Mutating a minibinder against a DUF47 domain-containing protein from unclassified Acidobacteriota

Target sequence: MGLSSIVRFLLPRDDKFLNSFEQAADNLKKAGELYVRLSKVNSRVELIGLRDEIKRLEHIGDELTHKIFEDLNLSFITPFDREDIYELAKGIDDVLDLIDHVADLLVLYQIDKLENDVALLLTVASRAIEEIHQSVRLLRQMNYNSVREHIVRVHEMENEGDRLYRLFMGKLFGEQKDAILLLKYNSLFNEMEHAIDKCEDLMNSIESIMLKNA

Starting binder sequence: QPAPFSSEEKKRLRALNQRAVDALIEDIDDQDSPAFKRLLAVFRLYPEFDPSDLDDFEDFLDDFEAER

Predicted starting complex, target first:
């Protein structure tokens, strides 16, 4: 049993970090819902509108992350290890940054319509984000047993995303002869798969927190 | 079915993929060359890659880059 675990048990709860993490996870969930909608746009105007809304959520998430870091610098006692607070906040920010970047690439490359199989990568990320959202809410109770299944599902989603990424890359480069279009889609799919990878990294951070504080 | 990639192996694959893309960009004006076509063909193998293929992929890129 670590010293910080004993101290947290003995002190009145200060909910500001957990409240901020829940707000950040709520914001990320909204971004994940918009992320799936990128696959359903019917016009460039609609695409730009969604990208702008995702960028607004990214700005909100960045402000929440800065607030967490400022609170961390000002607090003597924290609900769990300072390094873990930093890593969790950074993990949420990283996923949101990548979602925002995918939306920016769609606008920049003028890709107003995604093929259905490509859209599956967005769906996998959004499902992983839903698992993250539920897991962040479990931090209040440090309920490792109920988060265990969320962790397994996100690992499975990351494996699915990796398989889809490699399948589509092989199909794209085997069928497409326009080298510029190949390079645009290569960049796009790398970022989409990277977003799923970061979701797994984030769940690993949550697992570490739960194991240390169970 | 190919073996899954670890987090470190995925990072390695992404780095090797970026090297392949950089090579494509350098040869973009010579798309009919055998070298360009060989590079594009590697991407067709991606669905069948497993972690043991990463050394061969790196050797391919090393050789490709050295022949320039």
């Amino acid at each position: 049993m670590g010293l910080s675990s004993i101290v947290r048990f003995l002190l009145p709860r200060d909910d500001k970090f957990l409240n901020s993490f829940e707000q950040a996870a709520d914001n990320l969930k909204k971004a994940g819902e918009l992320y799936v909608r990128l696959s359903k746009v019917n016009s460039r105007v609609e695409l730009i509108g969604l990208r702008d809304e995702i960028k607004r959520l990214e700005h909100i998430g960045d402000e929440l992350t800065h607030k967490i870091f400022e609170d961390l610098n000002l607090s003597f006692i924290t609900p769990f290890d300072r390094e873990d607070i930093y890593e969790l906040a950074k993990g949420i920010d990283d996923v949101l940054d990548l979602i925002d970047h995918v939306a920016d690439l769609l606008v920049l490359y003028q890709i107003d319509k995604l093929e259905n199989d490509v859209a599956l990568l967005l769906t996998v990320a959004s499902r992983a984000i839903e698992e993250i959202h539920q897991s962040v809410r479990l931090l209040r109770q440090m309920n490792y047993n109920s988060v265990r299944e969320h962790i397994v599902r996100v690992h499975e989603m990351e494996n699915e995303g990796d398989r889809l990424y490699r399948l589509f890359m092989g199909k794209l480069f085997g069928e497409q002869k326009d080298a510029i279009l190949l390079l645009k889609y290569n960049s796009l799919f790398n970022e989409m798969e990277h977003a799923i990878d970061k979701c797994e990294d984030l769940m690993n951070s949550i697992e570490s927190i739960m194991l240390k504080n169970a | 079915q190919p073996a899954p990639f670890s987090s470190e192996e995925k990072k390695r694959l992404r780095a090797l993929n970026q090297r392949a893309v950089d090579a494509l960009i350098e040869d973009i004006d010579d798309q009919d060359s055998p070298a360009f076509k060989r590079l594009l063909a590697v991407f067709r193998l991606y669905p069948e890659f497993d972690p043991s293929d990463l050394d061969d992929f790196e050797d391919f890129l090393d050789d490709f880059e050295a022949e320039r």

Every structure and every effect on binding described here is a computer prediction, not a measurement.

1. The double mutant V21L and P47Y ranks about level with the starting binder, which remains the reference, the best design so far. The mutations lengthen a hydrophobic side chain in helix 1 and replace a proline in helix 2 with an aromatic ring. Neither sequence settles into a reliable position on the target, so there are no dependable contacts to compare.

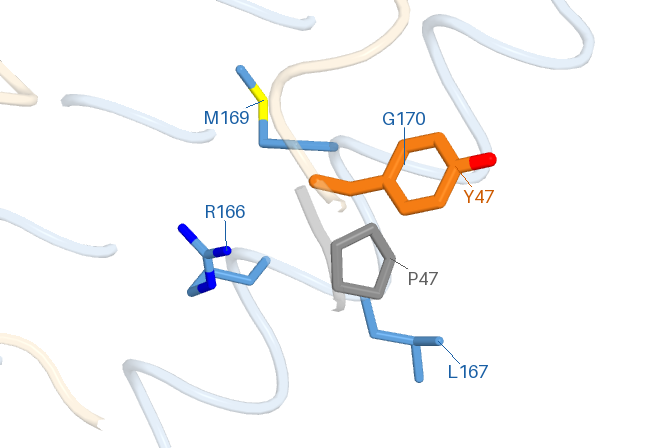
P47Y near target R166, L167, M169 and G170, with the old side chain in gray, the new one in orange and target residues in blue. In every panel, a dashed line is a polar contact in that particular model; only those that persist from model to model count as bonds in the text.

2. Combining K10E and V21L in helix 1 with F36M and F43M in helix 2 gives a mutant that ranks lower than the reference. It reverses one charge, enlarges a valine and trades two rigid rings for flexible methionines. Its placement on the target is again uncertain, so contacts cannot explain the drop, and the starting binder is kept.

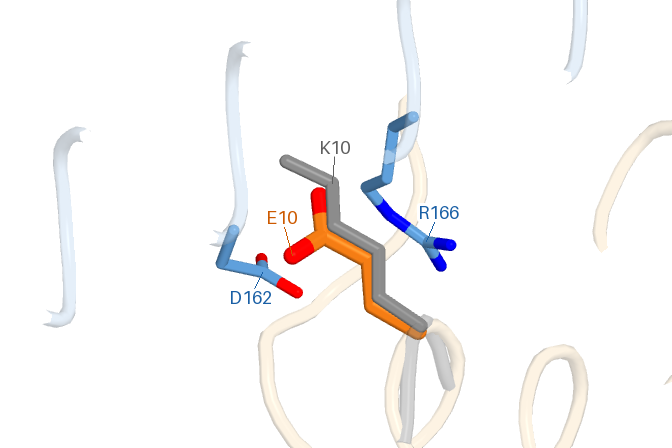
K10E near target D162 and R166, with the old binder laid onto the new pose.

3. With R14M and P47N, the binder ranks better and becomes the new reference. A defined binding mode now appears. In helix 1, M14 lightly touches target Y165 and E193, while in helix 2, N47 rests against target M169 and F173. Methionine offers an uncharged chain that can lie along other side chains, and removing proline frees a backbone amide and may relax the helix. Either could help the binder settle, but their effects cannot be separated here.

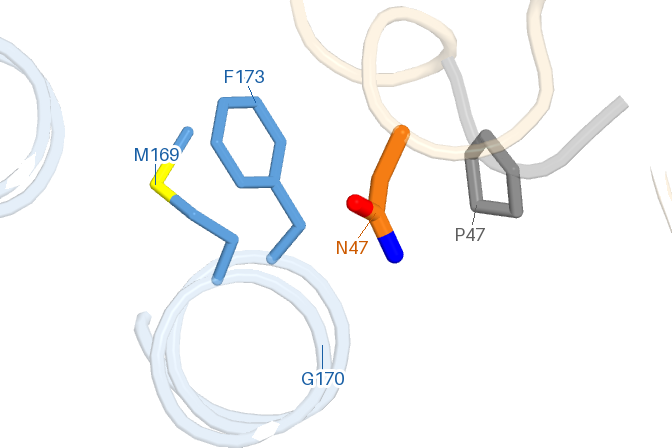
P47N beside target M169, G170 and F173, with the old binder laid onto the new pose.

4. The mutant carrying M14A, F43Y, R44Y and Y46F ranks far worse, and the reference stands. It no longer docks convincingly, and the old contacts show what is at stake. Binder F43 sits against target F173, L182, L183 and N186, a mostly hydrophobic patch. R44 packs against target L182 and hydrogen bonds to the backbone of the target loop at Q176 and K177, an arrangement tyrosine is unlikely to reproduce. Y46 lies on target M169 and F173, and M14 makes only slight contact. No single mutation can be blamed.

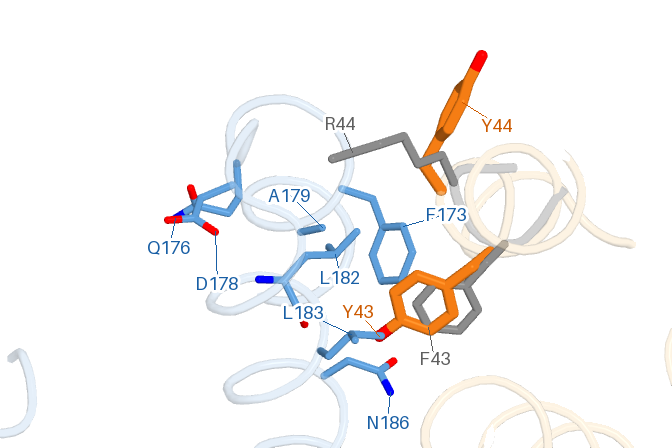
R44Y and F43Y near target F173, Q176, L182, L183 and N186, with the mutant laid onto the earlier design's pose.

5. K10E together with F43Y ranks far below the reference and is discarded. The defined binding mode is lost. In the reference, binder K10 forms a salt bridge with target D162, although it also lies near the positive target R166. Glutamate might suit that arginine, but it would repel the aspartate. Tyrosine at binder position 43 adds a hydroxyl that may be hard to accommodate among target F173, L182 and L183. Either mutation, or both, could be responsible.

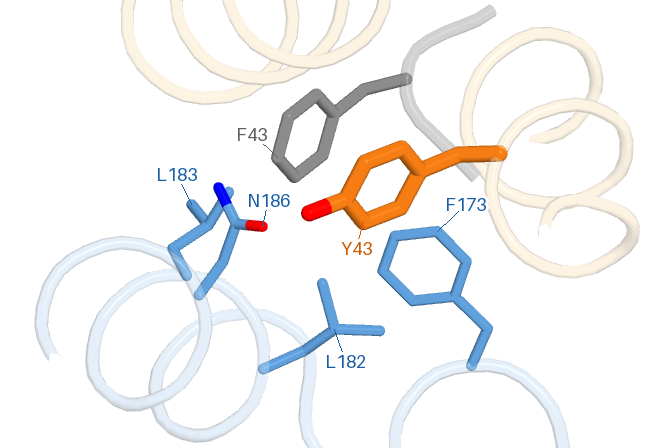
F43Y among target F173, L182, L183 and N186.

6. Q18G, Q31G, L40Y and F43H together rank much lower, leaving the reference unchanged. No reliable complex is predicted. The two glutamines only graze the target, Q18 from helix 1 at S187 and Q31 from a loop at A179 and I180, but glycines could loosen the binder's fold. In helix 2, tyrosine may be too bulky where L40 meets target A179, and histidine brings a polar ring to the hydrophobic patch that F43 covers.

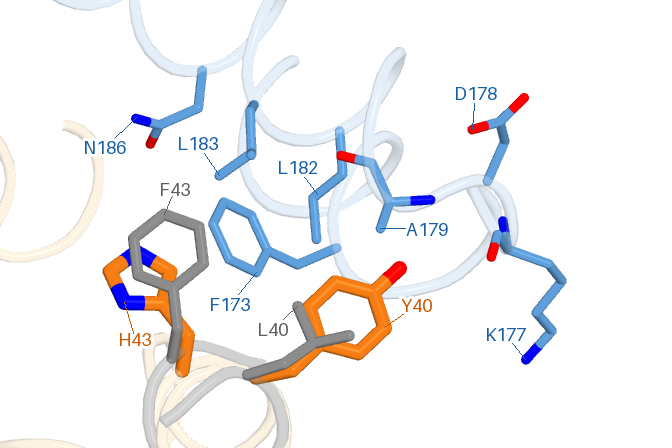
L40Y and F43H near target F173, A179, L182, L183 and N186, with the mutant laid onto the earlier design's pose.

7. The pair S7R and F43L ranks higher, and both mutations pass into the reference. Binder S7, in helix 1, has no lasting contact with the target. The long, positive R7 forms salt bridges with target E200 and D201, packs against E200 and hydrogen bonds to the backbone of D197. Nearby, binder K10 gains a salt bridge with target E158 and packs against D162 and E193.

Helix 2, by contrast, loses contacts. L43 retains only target F173 of phenylalanine's four partners, while binder L40 loses its packing on target A179, R44 its hydrogen bond to K177, and N47 its packing on F173. The new charge pairing plausibly outweighs these losses, though neither mutation is tested alone.

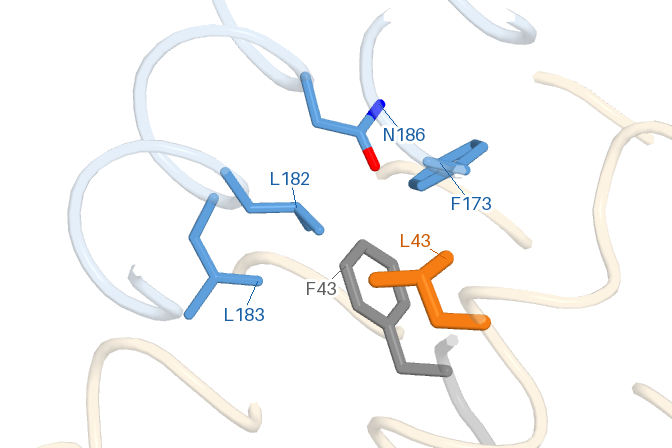
F43L beside target F173, L182, L183 and N186.

8. Introducing K10E, L13A, N17V and L43Q makes the binder rank far worse, so none is retained. Its position on the target becomes uncertain. In the reference, binder K10 forms salt bridges with four target residues, E158, D162, E193 and D197, and glutamate would place a negative charge among them. Valine cannot make the hydrogen bonds that binder N17 forms with target N186 and N190. Glutamine is a more polar neighbor for target F173 than L43 is. L13 only brushes target R166, so shortening it removes little direct contact.

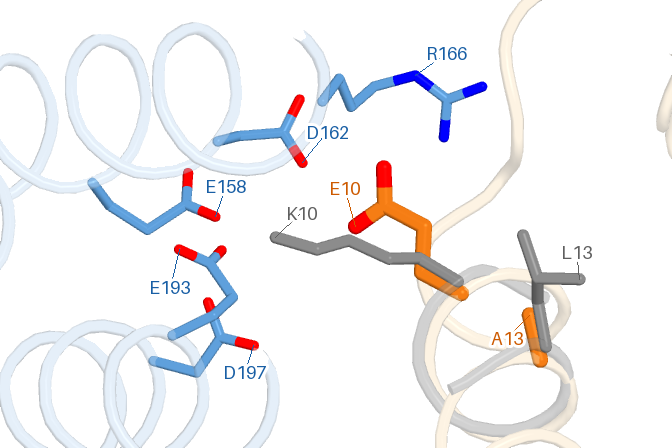
K10E and L13A near target E158, D162, R166, E193 and D197, with the mutant laid onto the earlier design's pose.

9. The L24V and L43I mutant falls far down the ranking, and the reference is kept. Both mutations preserve hydrophobicity, yet the binder no longer has a dependable placement. In the reference, L24 in helix 1 packs against target L183, and L43 against target F173. Valine and isoleucine branch next to the backbone, which changes their reach and makes them less favorable in helices than leucine. Shape may therefore matter as well as hydrophobicity at one or both positions.

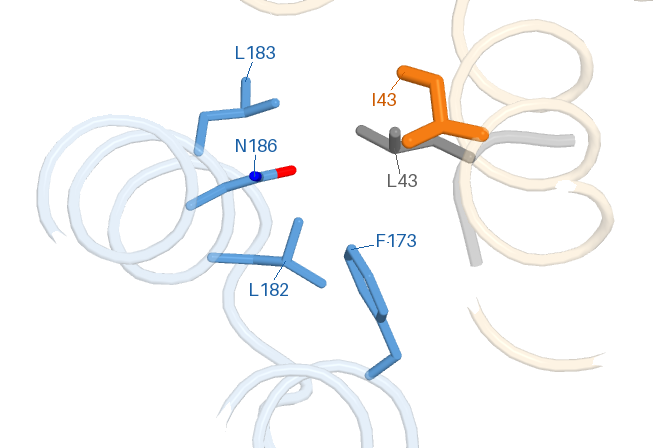
L43I near target F173, L182, L183 and N186, with the mutant laid onto the earlier design's pose.

10. R7Q with L43Y ranks much worse than the reference and is set aside. Once more, no convincing complex forms in the model. Neutral glutamine cannot replace the salt bridges from binder R7 to target E200 and D201, and tyrosine puts a larger, hydroxyl-bearing group where L43 meets target F173. All three mutants with Y43 so far rank far lower, which casts suspicion on it, but each carries other mutations too.

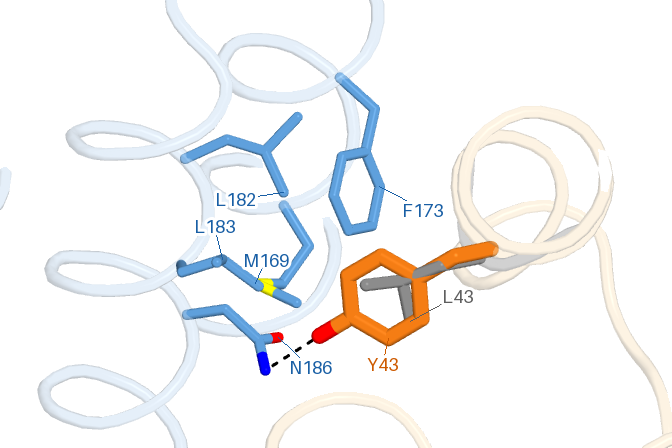
L43Y among target M169, F173, L182, L183 and N186.

11. V21A on its own ranks better and takes over as the reference. Binder V21, in helix 1, packs against target L183 and N186, whereas alanine just grazes them. Here the gain belongs to a single mutation, and it comes with less contact. Alanine may stabilize the helix or relieve crowding against the target. That would be consistent with the larger L21 bringing no improvement in mutants 1 and 2, although those are uncertain complexes with other mutations.

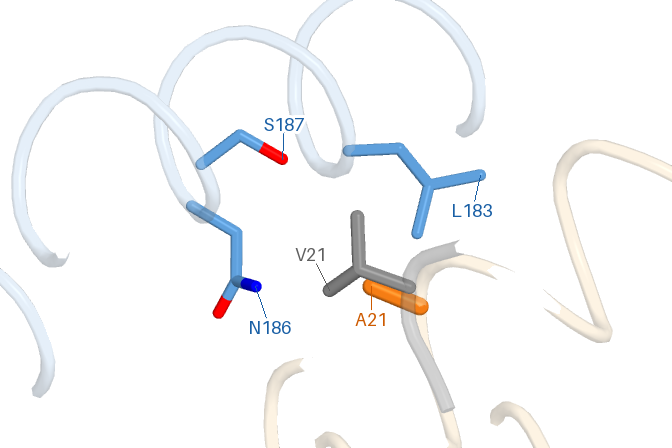
V21A facing target L183, N186 and S187.

12. A mutant with R7S, K10Y, Y46R and N47F ranks far lower, and the reference holds. The binder loses its defined position. The first two mutations remove both positive charges that pair with the target's acidic residues. In helix 2, arginine replaces Y46, which hydrogen bonds to target Y165 and packs against Y165, M169 and F173. Phenylalanine adds bulk where N47 lies against target G170. The lost salt bridges are a likely cause, but the helix 2 mutations may contribute.

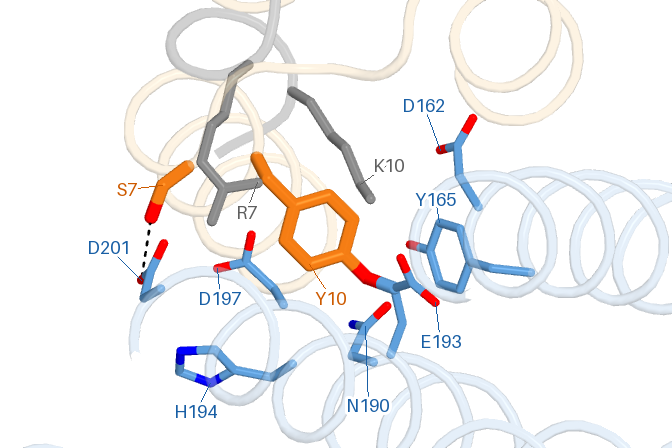
K10Y and R7S near target D162, E193, H194, D197 and D201.

13. The single mutation N47G ranks worse, so the reference keeps its asparagine. N47 packs against target G170, while glycine makes only faint contact with R166 and G170. Elsewhere, binder F5 gains packing on target R166, I28 packs on target A179, and the backbone of binder F49 hydrogen bonds to R166. Binder Q18, however, loses its packing on target S187 and its hydrogen bonds to S187 and N190. The exchange appears unfavorable in this sequence.

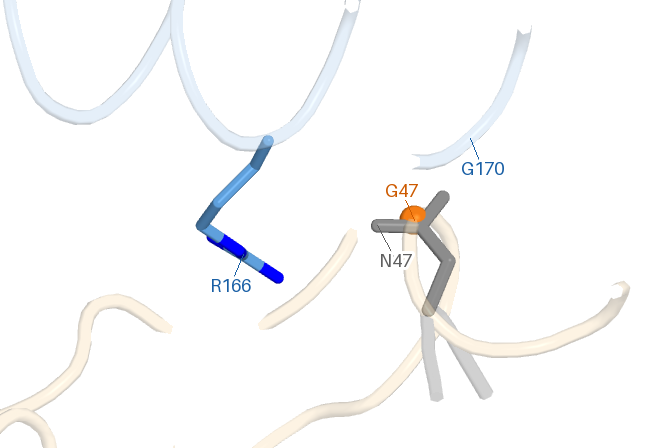
N47G beside target R166 and G170.

14. L40I, L43F, Y46Q and N47G, all in helix 2, together rank higher and become the reference. Where binder L40 only skims target A179 and L182, I40 packs against both. The restored F43 reaches target L182, L183 and N186 as well as F173. Q46 keeps contact with F173 but gives up tyrosine's hydrogen bond to target Y165 and its packing on Y165 and M169. G47 lightly touches target G170 and F173 in place of asparagine's packing on G170.

Binder F5 gains packing on target R166, and I28 and F36 on target A179. Binder K10 loses packing on target D162, and Q18 its contacts with target S187. Fuller coverage of the hydrophobic patch is a reasonable explanation for the gain, though no one mutation can claim it. N47G ranks lower alone, so it may be either tolerated or useful in this new company.

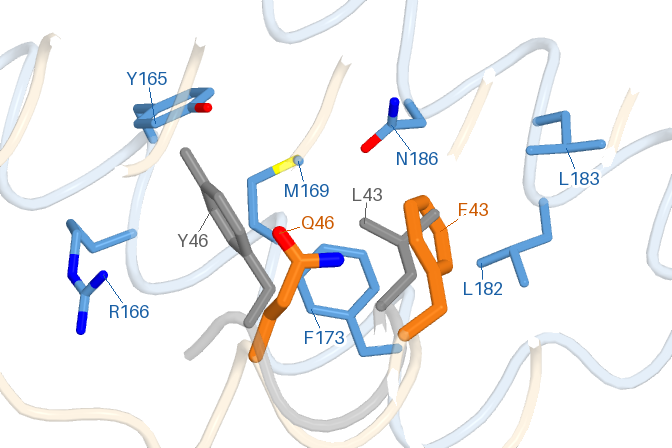
L43F and Y46Q near target Y165, M169, F173, L182, L183 and N186.

15. F49E ranks far worse than the reference and is dropped. Binder F49 lies in a loop after helix 2 and makes only marginal contact with target R166, yet with glutamate the complex becomes uncertain. So small a contact does not explain so large an effect. The ring may support the binder's own fold, or the added negative charge may be unwelcome near a target with so many acidic residues.

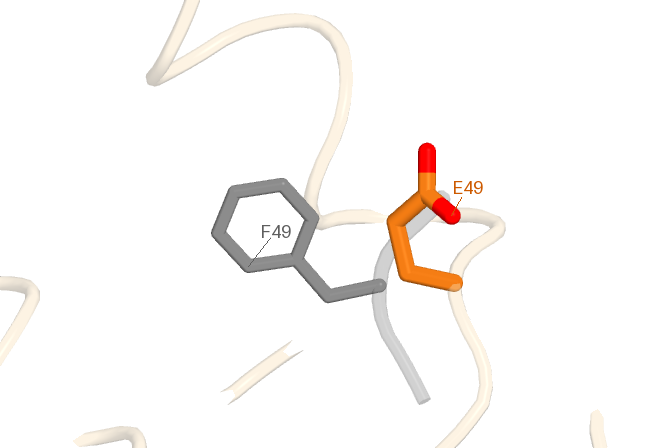
F49E, with no target residue close enough to be drawn.

16. With R12E in helix 1 and D56G in helix 3, the mutant ranks much lower, and the reference stays. Neither position has a persistent target contact before or after, but the binder shifts. Binder K10 loses its salt bridge with target D162, and M14 its packing on target E193. N17 switches its hydrogen bond from target N186 to Y165, while Q18 bonds to target N186 and L13 packs against target R166. The effect seems indirect, perhaps arising from altered charge or from glycine weakening helix 3.

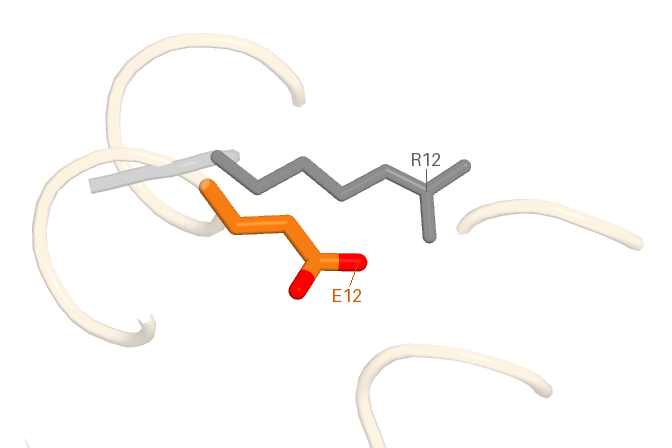
R12E, with no target residue near enough to appear.

The best design overall is mutant 14, which ranks far better than the starting binder and has a confidently predicted interface. Its net mutations are S7R, R14M, V21A, L40I, Y46Q and P47G.

Final binder sequence: QPAPFSREEKKRLMALNQRAADALIEDIDDQDSPAFKRLIAVFRLQGEFDPSDLDDFEDFLDDFEAER

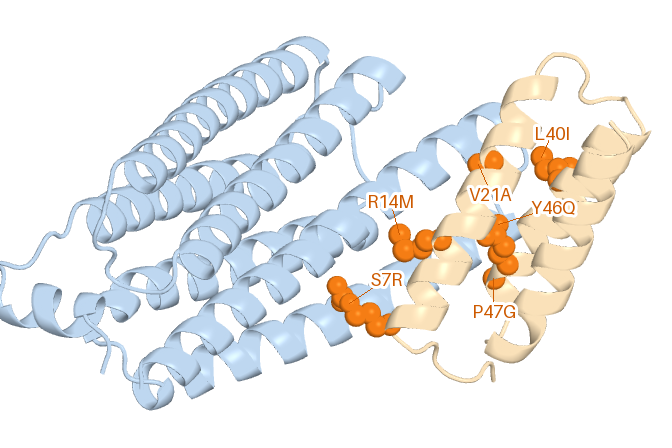
The whole final complex, with the target in pale blue, the binder in pale orange and the side chains that differ from the start as orange spheres.

For this target, the predictions favor positive side chains near the start of helix 1, with binder R7 facing target E200 and D201, and K10 facing target E158, D162, E193 and D197. Further along, the uncharged M14 lies against target N190, E193 and H194, the amide of N17 hydrogen bonds to target N186 and N190, and a small alanine is preferred at position 21.

They also favor hydrophobic cover over the target's nonpolar patch. Binder F43 spans target F173, L182, L183 and the adjacent N186, with leucine tolerated in its place. Around it, binder L24 meets target L183, I28 meets A179 and I180, F36 meets A179, and I40 meets A179 and L182. Binder R44 hydrogen bonds to the target backbone at F173, Q176 and K177, while binder Q46 packs against target F173 and F5 against target R166.

The predictions argue against removing the positive charges at binder positions 7 and 10, and against polar or branched-near-the-backbone side chains at 43, although that evidence comes from combined mutations. They also disfavor glutamate at 49 and the pairing of R12E with D56G, so positions with little or no target contact are not necessarily free to change.